The target is cobalt-precorrin-6Y C(5)-methyltransferase from Methanobacteriaceae.

Target sequence: MTKKMNIVGIGPGDREYLTIGALETIENSDVLVGSKRSLEPFDYLDAQMVVLEPRDIPKTVKKAVSYLDDGFNVTILSTGDPGFSGMLKTMQKLSPKTKLNVIPGISSIQLASAKLQIPWDDANLITIHGGRAPTEKLLKELDENKKNIVLPNRHISELAEYLIDHGYSPEHEIIICEKLSYPDEQIVHVTLGEARQMEFGYMCIVVI

Starting nanobody, numbered sequentially: EVQLVESGGGLVQAGGSLRLSCVASGISLGSLQLAWYRQPPGNERDWVATIVGPYIAYADSVKGRFTVSRDNAKNTLYLQMNSLEPEDTATYYCWDRNTKIWGQGTLVTVSS

Modelled complex:
Amino acid sequence: MTKKMNIVGIGPGDREYLTIGALETIENSDVLVGSKRSLEPFDYLDAQMVVLEPRDIPKTVKKAVSYLDDGFNVTILSTGDPGFSGMLKTMQKLSPKTKLNVIPGISSIQLASAKLQIPWDDANLITIHGGRAPTEKLLKELDENKKNIVLPNRHISELAEYLIDHGYSPEHEIIICEKLSYPDEQIVHVTLGEARQMEFGYMCIVVI
Amino acid sequence: EVQLVESGGGLVQAGGSLRLSCVASGISLGSLQLAWYRQPPGNERDWVATIVGPYIAYADSVKGRFTVSRDNAKNTLYLQMNSLEPEDTATYYCWDRNTKIWGQGTLVTVSS
């Protein structure tokens, strides 16, 4: 029996961005795997809940696969969309032989595009994870005057300082979208010079 | 129609203090992303300070001496200027990044 593991995108936060297909897959699951925050909206279900902690991801994936091998319907919740800084890459790395059923979700990029009314089909999508390679790519794309939508690591101030150090004007404007779809969401228009003095949280999208 | 009107400028001795006000009309202050700029005589406009939501930034030349604040109920942005120096002599403007509207400016002259 070649059961598939569901990987379901649950959107950026607010339940209104949960797709009907995602909800149906979740409600038909025997086992739900995700962060405590991702699982909490589904506490009304009888499914077995498996909390995914960042330090225990490989162990938790192994447990999820074990349930799948035992014949259960297993669903892994992925914030936003599984294919963009989500669980798709993680599952392919940690369990490459597991068959997957991937259900898309609304990415924070799509929500940023909608709220800013900025088309994104010609934008570069860049995820920064702490290495310098993605930041050097951003610098090159900015040199070519291309639109960039960036998932920053955690310190937008450091990104702003880096760009200024590499010749960009402190007056260069950027847009920072914080906690989109949450009650405390905020869209901030600032310059690099301003941003380097500001401490934004980690749930951000930067348009530059 | 959105308008920004600065006031509070004047002549002050070095080491003194002034508080500038920028009153917004035609829109709520809470929906604006506001900054103070200044233009020294014969020079270009220089950024001074920005307040956006809970975030505040200052130019290096004014950090520790100038404080920006706002009062949403009065639709007013403030710039408290302490330990003024002759180099702070300029026309001070408030500006909204969203509407691109400038105020008319208020002159600050710091004598030695």

Every structure and binding effect described here comes from computation, not experiment.

When V52H/Y55K/A57Q is introduced into the starting nanobody, predicted binding declines sharply. In the binder's CDR2, V52 packs against target V188, A57 lies against target E194 and Q197, and Y55 hydrogen-bonds to target E178 while touching M198 and F200. The mutant has no reliable pose. Polar replacements may suit this partly hydrophobic patch poorly, but their effects cannot be separated.

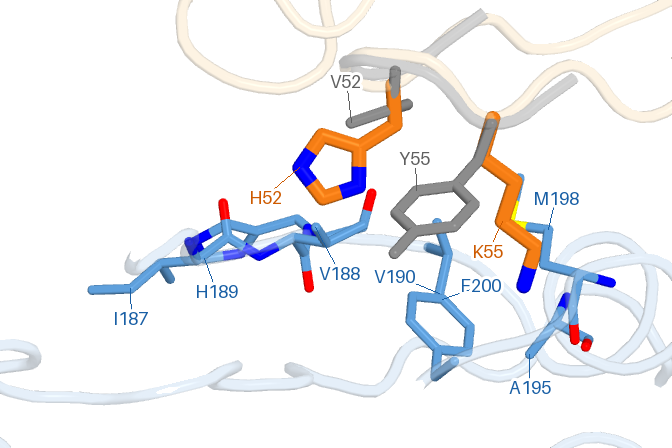
Y55K and V52H, overlaid on the earlier pose near target V188, M198 and F200, with old side chains gray, new ones orange and target residues blue. In every panel, a dashed line is a polar contact in that particular model; only those that persist from model to model count as bonds in the text.

If V52W/Y55R is made, binding is likely to be poorer. Tryptophan adds bulk where valine meets target V188, and arginine replaces the ring beside target E178. With no trustworthy placement of the mutant, neither mutation can be singled out.

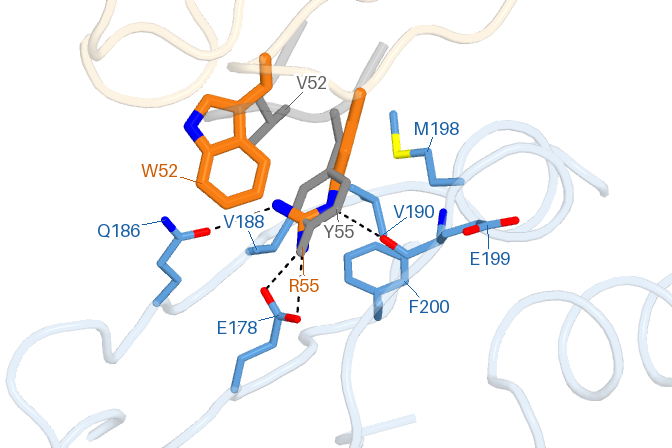
Y55R and V52W near target E178, V188, M198 and F200.

Introducing S31K/V52W is expected to lower binding greatly. Binder S31, in CDR1, has no stable contact to lose, whereas V52 touches target V188. That casts some suspicion on the tryptophan in this setting, though the complex is too uncertain to confirm it.

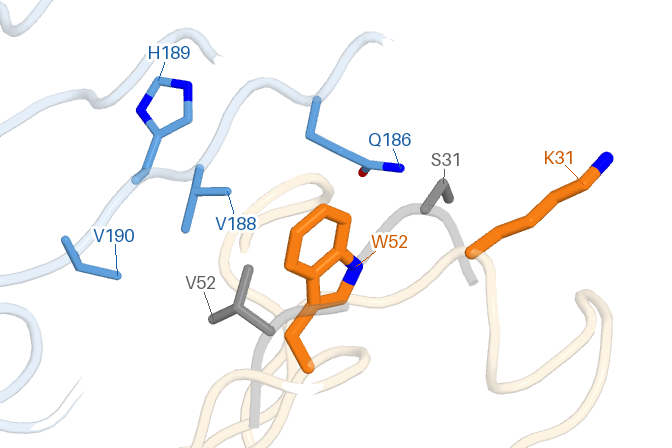
V52W and S31K near target Q186, V188 and H189.

The Y58S/R97Q mutations severely compromise predicted affinity. Binder Y58 hydrogen-bonds to target Q197 through its backbone. R97, in CDR3, forms a salt bridge with target E194 and both packs against H189 and bonds to its backbone. Glutamine cannot supply the charge, but the mutant's pose is unresolved and either change could be responsible.

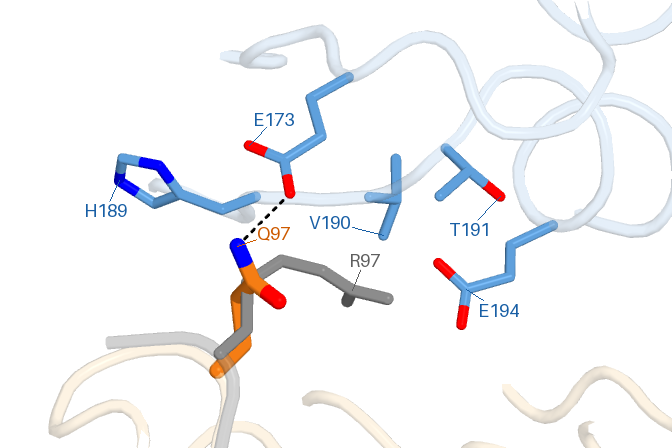
R97Q near target H189 and E194.

When Y55R/I56T/R97G is introduced, modelled binding improves, and this mutant becomes the current lead. Binder R55 replaces tyrosine's hydrogen bond to target E178 with a salt bridge, still packs against M198 and F200, and adds hydrogen bonds to Q186 and the E199 backbone. Its long, positively charged side chain plausibly suits an acidic site bordered by hydrophobic residues. T56, like isoleucine, only grazes target Q197 and M198.

G97 gives up all of arginine's contacts, so that salt bridge is dispensable here. Elsewhere, binder V52 gains contact with target M198, and binder Q33 loses its bond to the target I187 backbone. The gain belongs to the three mutations together.

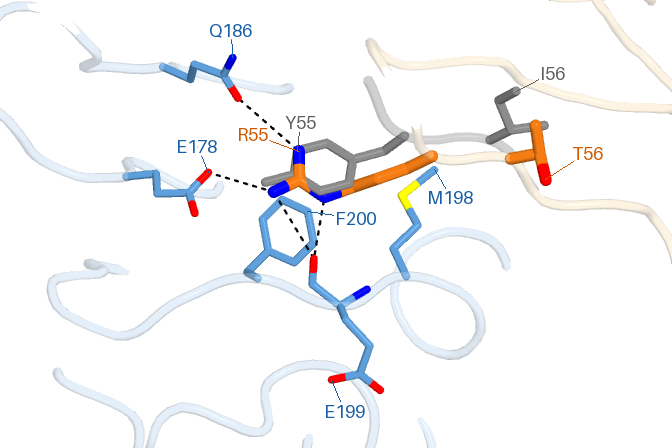
Y55R and I56T near target E178, Q186, M198 and F200.

If L29F/V52W is made in the current lead, binding is likely to be much poorer. Binder L29 has no lasting target contact, while V52 now sits against both V188 and M198. Two larger aromatic side chains may be hard to accommodate with the loops as they are, but no dependable pose emerges to show this.

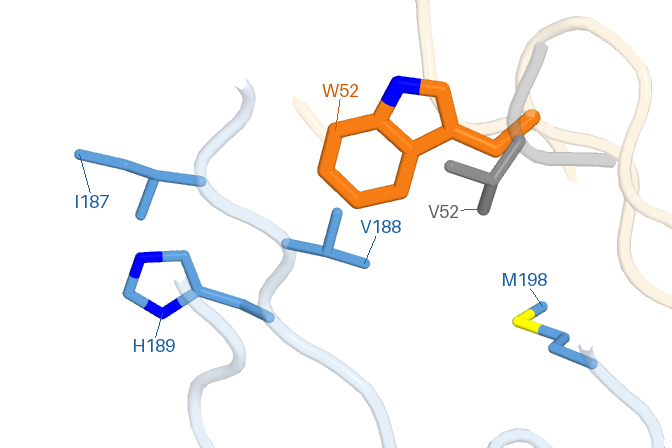
V52W near target V188, H189 and M198.

Introducing S28D/S31K should leave binding about the same. Neither CDR1 position engages the target steadily before or after, so the new charges apparently find no partners. The current lead is retained.

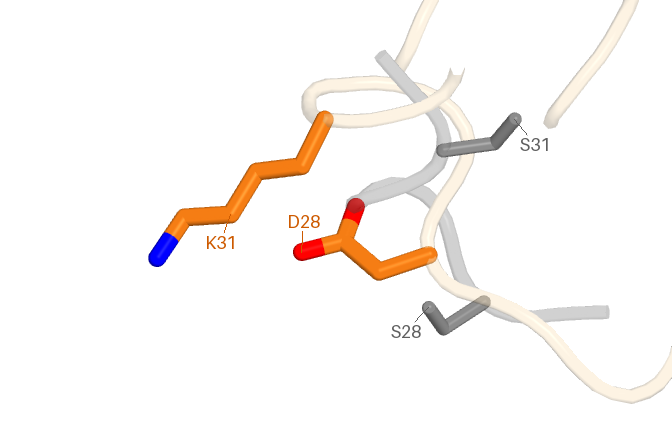
S28D and S31K, with no target residue close enough to draw.

The V52W/N98P mutations heavily compromise computed affinity. Binder N98 makes no steady contact, although proline could constrain the CDR3 backbone. Tryptophan again replaces the valine against target V188 and M198, and the model cannot place the mutant with confidence.

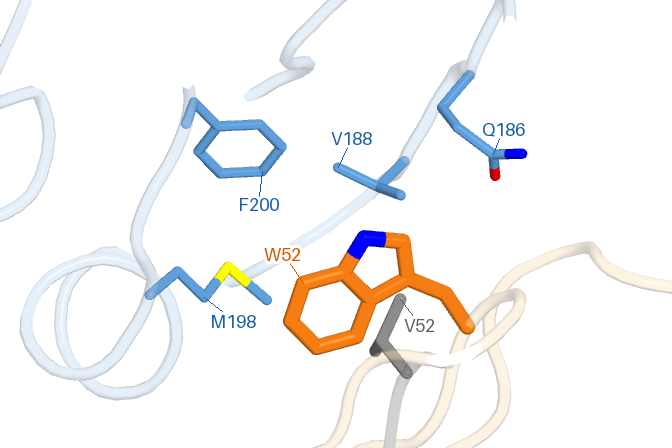
V52W near target Q186, V188, M198 and F200.

When S31K/V52W/N98P is introduced, predicted binding again falls steeply, with no settled pose. Of the three binder residues replaced, only V52 has regular target contacts. Lysine at 31 is tolerated alongside S28D, but it does not rescue the other two mutations.

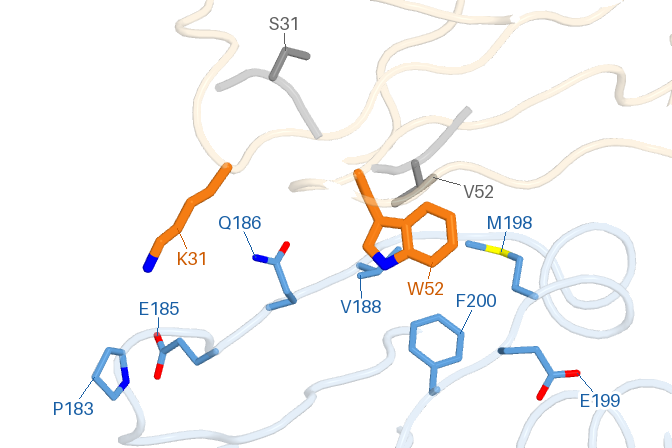
V52W and S31K near target E185, Q186, V188 and M198.

If V52W/P54G is made, binding is likely to be better, and both mutations enter the current lead. Binder W52 keeps valine's contacts with target V188 and M198 and extends to F200. Position 54 has no steady contact as either proline or glycine. Because every earlier W52 mutant retains P54, a reasonable inference is that glycine frees CDR2 to seat the large ring, though P54G is not tested alone.

The pose also shifts. In the binder's framework, Y37 now packs against and hydrogen-bonds to target E194, contacts that binder T50 loses, and W47 gains target Q197. Binder R55 no longer packs against target M198.

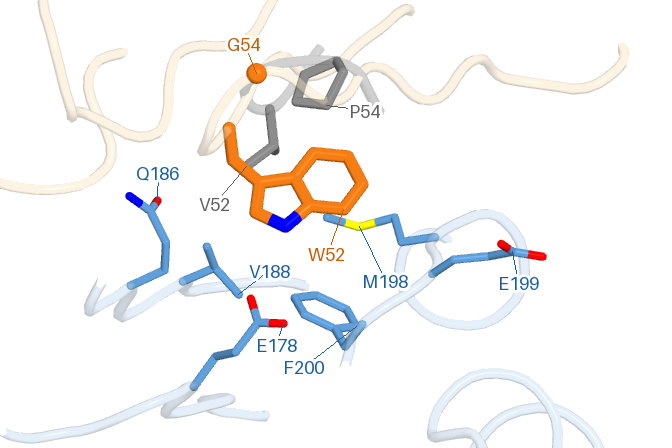
V52W and P54G near target V188, M198 and F200.

Introducing Q33L/R55Y/G97A is predicted to lower binding drastically. Binder Q33 packs on target V188 and hydrogen-bonds to the H189 backbone, a bond that leucine's side chain cannot make. Tyrosine removes the charge that pairs R55 with target E178, while G97 only brushes H189. The mutant's placement is unreliable, and the two polar losses are plausible causes.

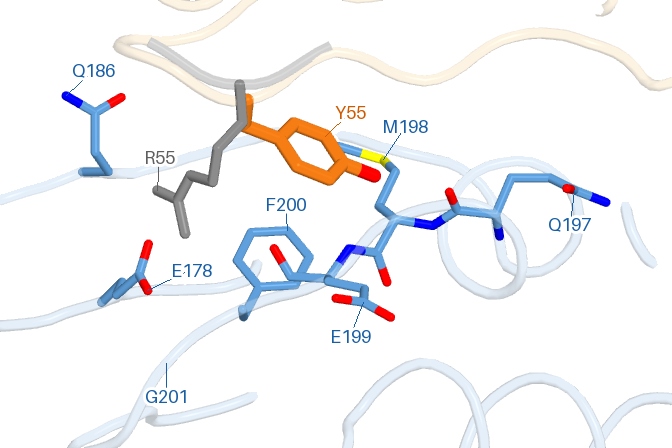
R55Y, overlaid on the earlier pose near target E178, E199 and F200.

The Q33M/A57N mutations strongly compromise expected affinity and leave the pose undetermined. Methionine approximates glutamine's length but lacks the amide for bonding to the target H189 backbone. Asparagine puts a larger, polar group where binder A57 now rests on target M198. Either mismatch could matter.

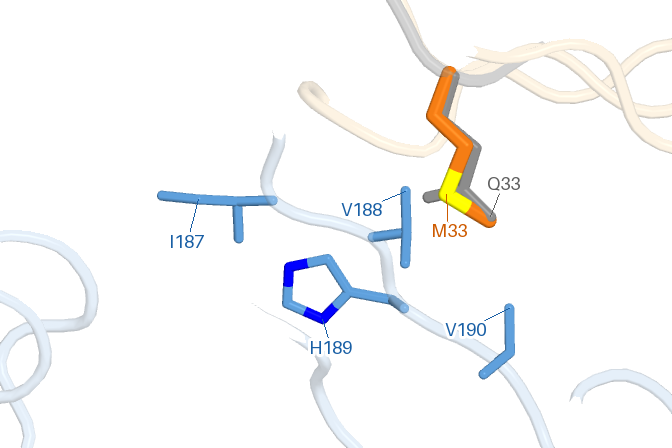
Q33M, overlaid on the earlier pose near target V188 and H189.

When G53S/R55Y is introduced, modelled binding declines markedly, and no convincing complex forms. Binder G53 bonds to target Q186 through its backbone, and adding a side chain could disturb that geometry. The mutant also loses the arginine that engages target E178 and the E199 backbone.

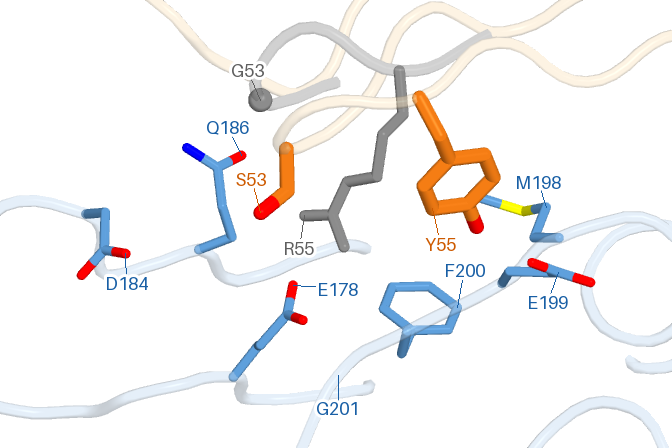
R55Y and G53S, overlaid on the earlier pose near target E178, Q186 and E199.

If R55Y/Y58Q is made, binding is likely to be far poorer, again without a clear pose. Binder Y58 makes only glancing contact with target Q197, so losing the salt bridge to E178 seems the likelier cause. All three R55Y mutants fare badly, although each carries other changes.

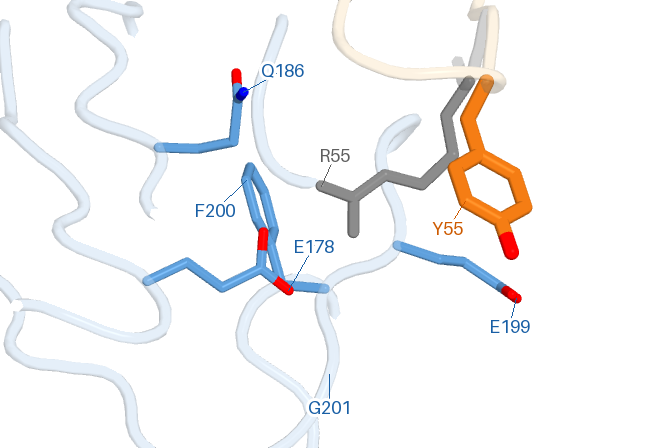
R55Y, overlaid on the earlier pose near target E178 and E199.

Introducing S31N/L32S is expected to raise binding, making this mutant the current lead. Binder N31 keeps the backbone hydrogen bond to target Q186 that S31 makes in the shifted pose. S32 lightly touches Q186, where leucine has no steady contact, and binder W52 now packs against it too. The pair may help CDR1 and CDR2 settle around this residue, but the contact changes are small and explain the gain only partly.

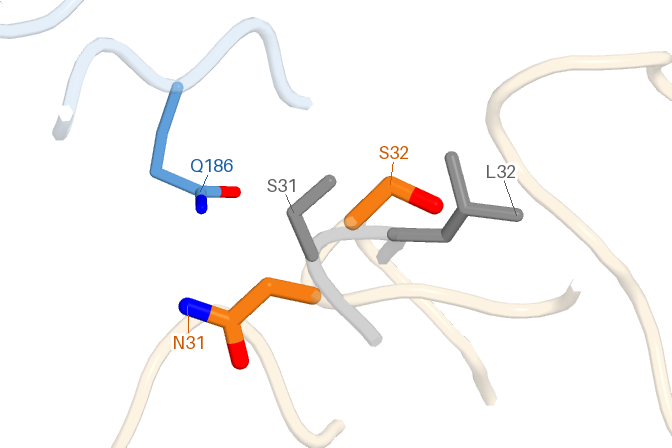
S31N and L32S near target Q186.

The Q33Y/Y58F mutations badly compromise predicted affinity. Phenylalanine merely removes a hydroxyl from a binder residue that skims target Q197. Tyrosine puts a rigid ring where binder Q33 fits against target V188 and bonds to the H189 backbone. That looks the more disruptive change, though the pose is too doubtful to tell.

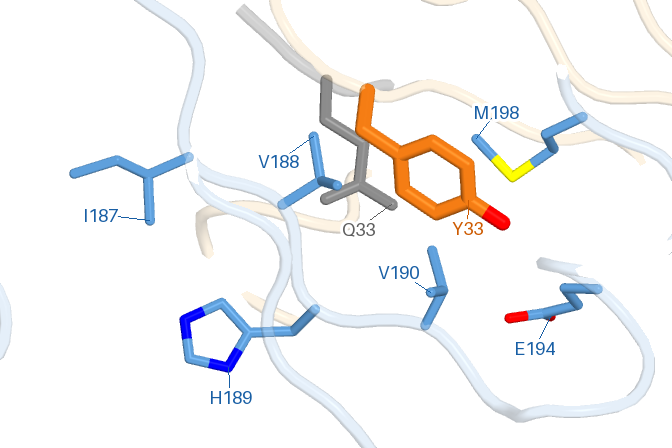
Q33Y near target V188, H189 and E194.

The best design overall carries S31N/L32S/V52W/P54G/Y55R/I56T/R97G. It has a confidently modelled interface and is predicted to bind far better than the starting nanobody.

Final sequence: EVQLVESGGGLVQAGGSLRLSCVASGISLGNSQLAWYRQPPGNERDWVATIWGGRTAYADSVKGRFTVSRDNAKNTLYLQMNSLEPEDTATYYCWDGNTKIWGQGTLVTVSS

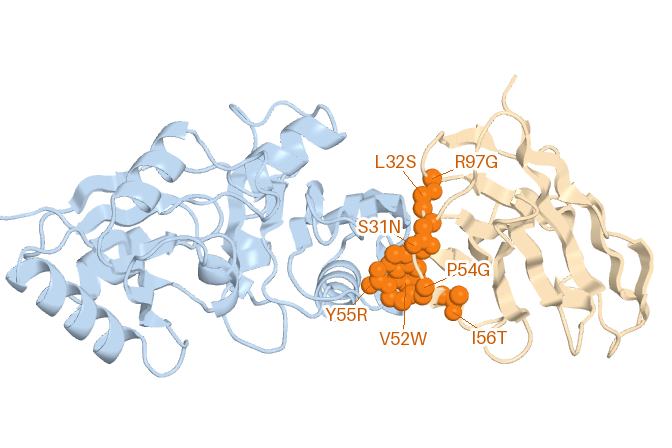
The final complex, with the target pale blue, the binder pale orange and side chains that differ from the start as orange spheres.

The predictions favor a binder that covers the target's hydrophobic V188, M198 and F200 and satisfies the polar groups around them. Tryptophan at binder position 52 spans that patch and reaches Q186, but is favored only with glycine at 54. Arginine at 55 pairs with target E178, the small A57 fits against M198, and glutamine at 33 packs on V188 while bonding to the H189 backbone.

Around this core, the backbone of binder N31 bonds to target Q186, with a small polar serine next door at 32. Framework residues also take part: Y37 hydrogen-bonds to target E194, W47 packs on E194 and Q197, and K63 hydrogen-bonds to Q197. In CDR3, K100 lies against target H189, and position 97 needs no side chain.

The predictions argue against placing W52 alongside P54, returning R55 to tyrosine, replacing Q33 with hydrophobic or aromatic residues, and putting larger polar groups at 57. Adding charges at 28 and 31 brings no computed benefit. All these preferences come from combined mutations, so they are best supported in the combinations described.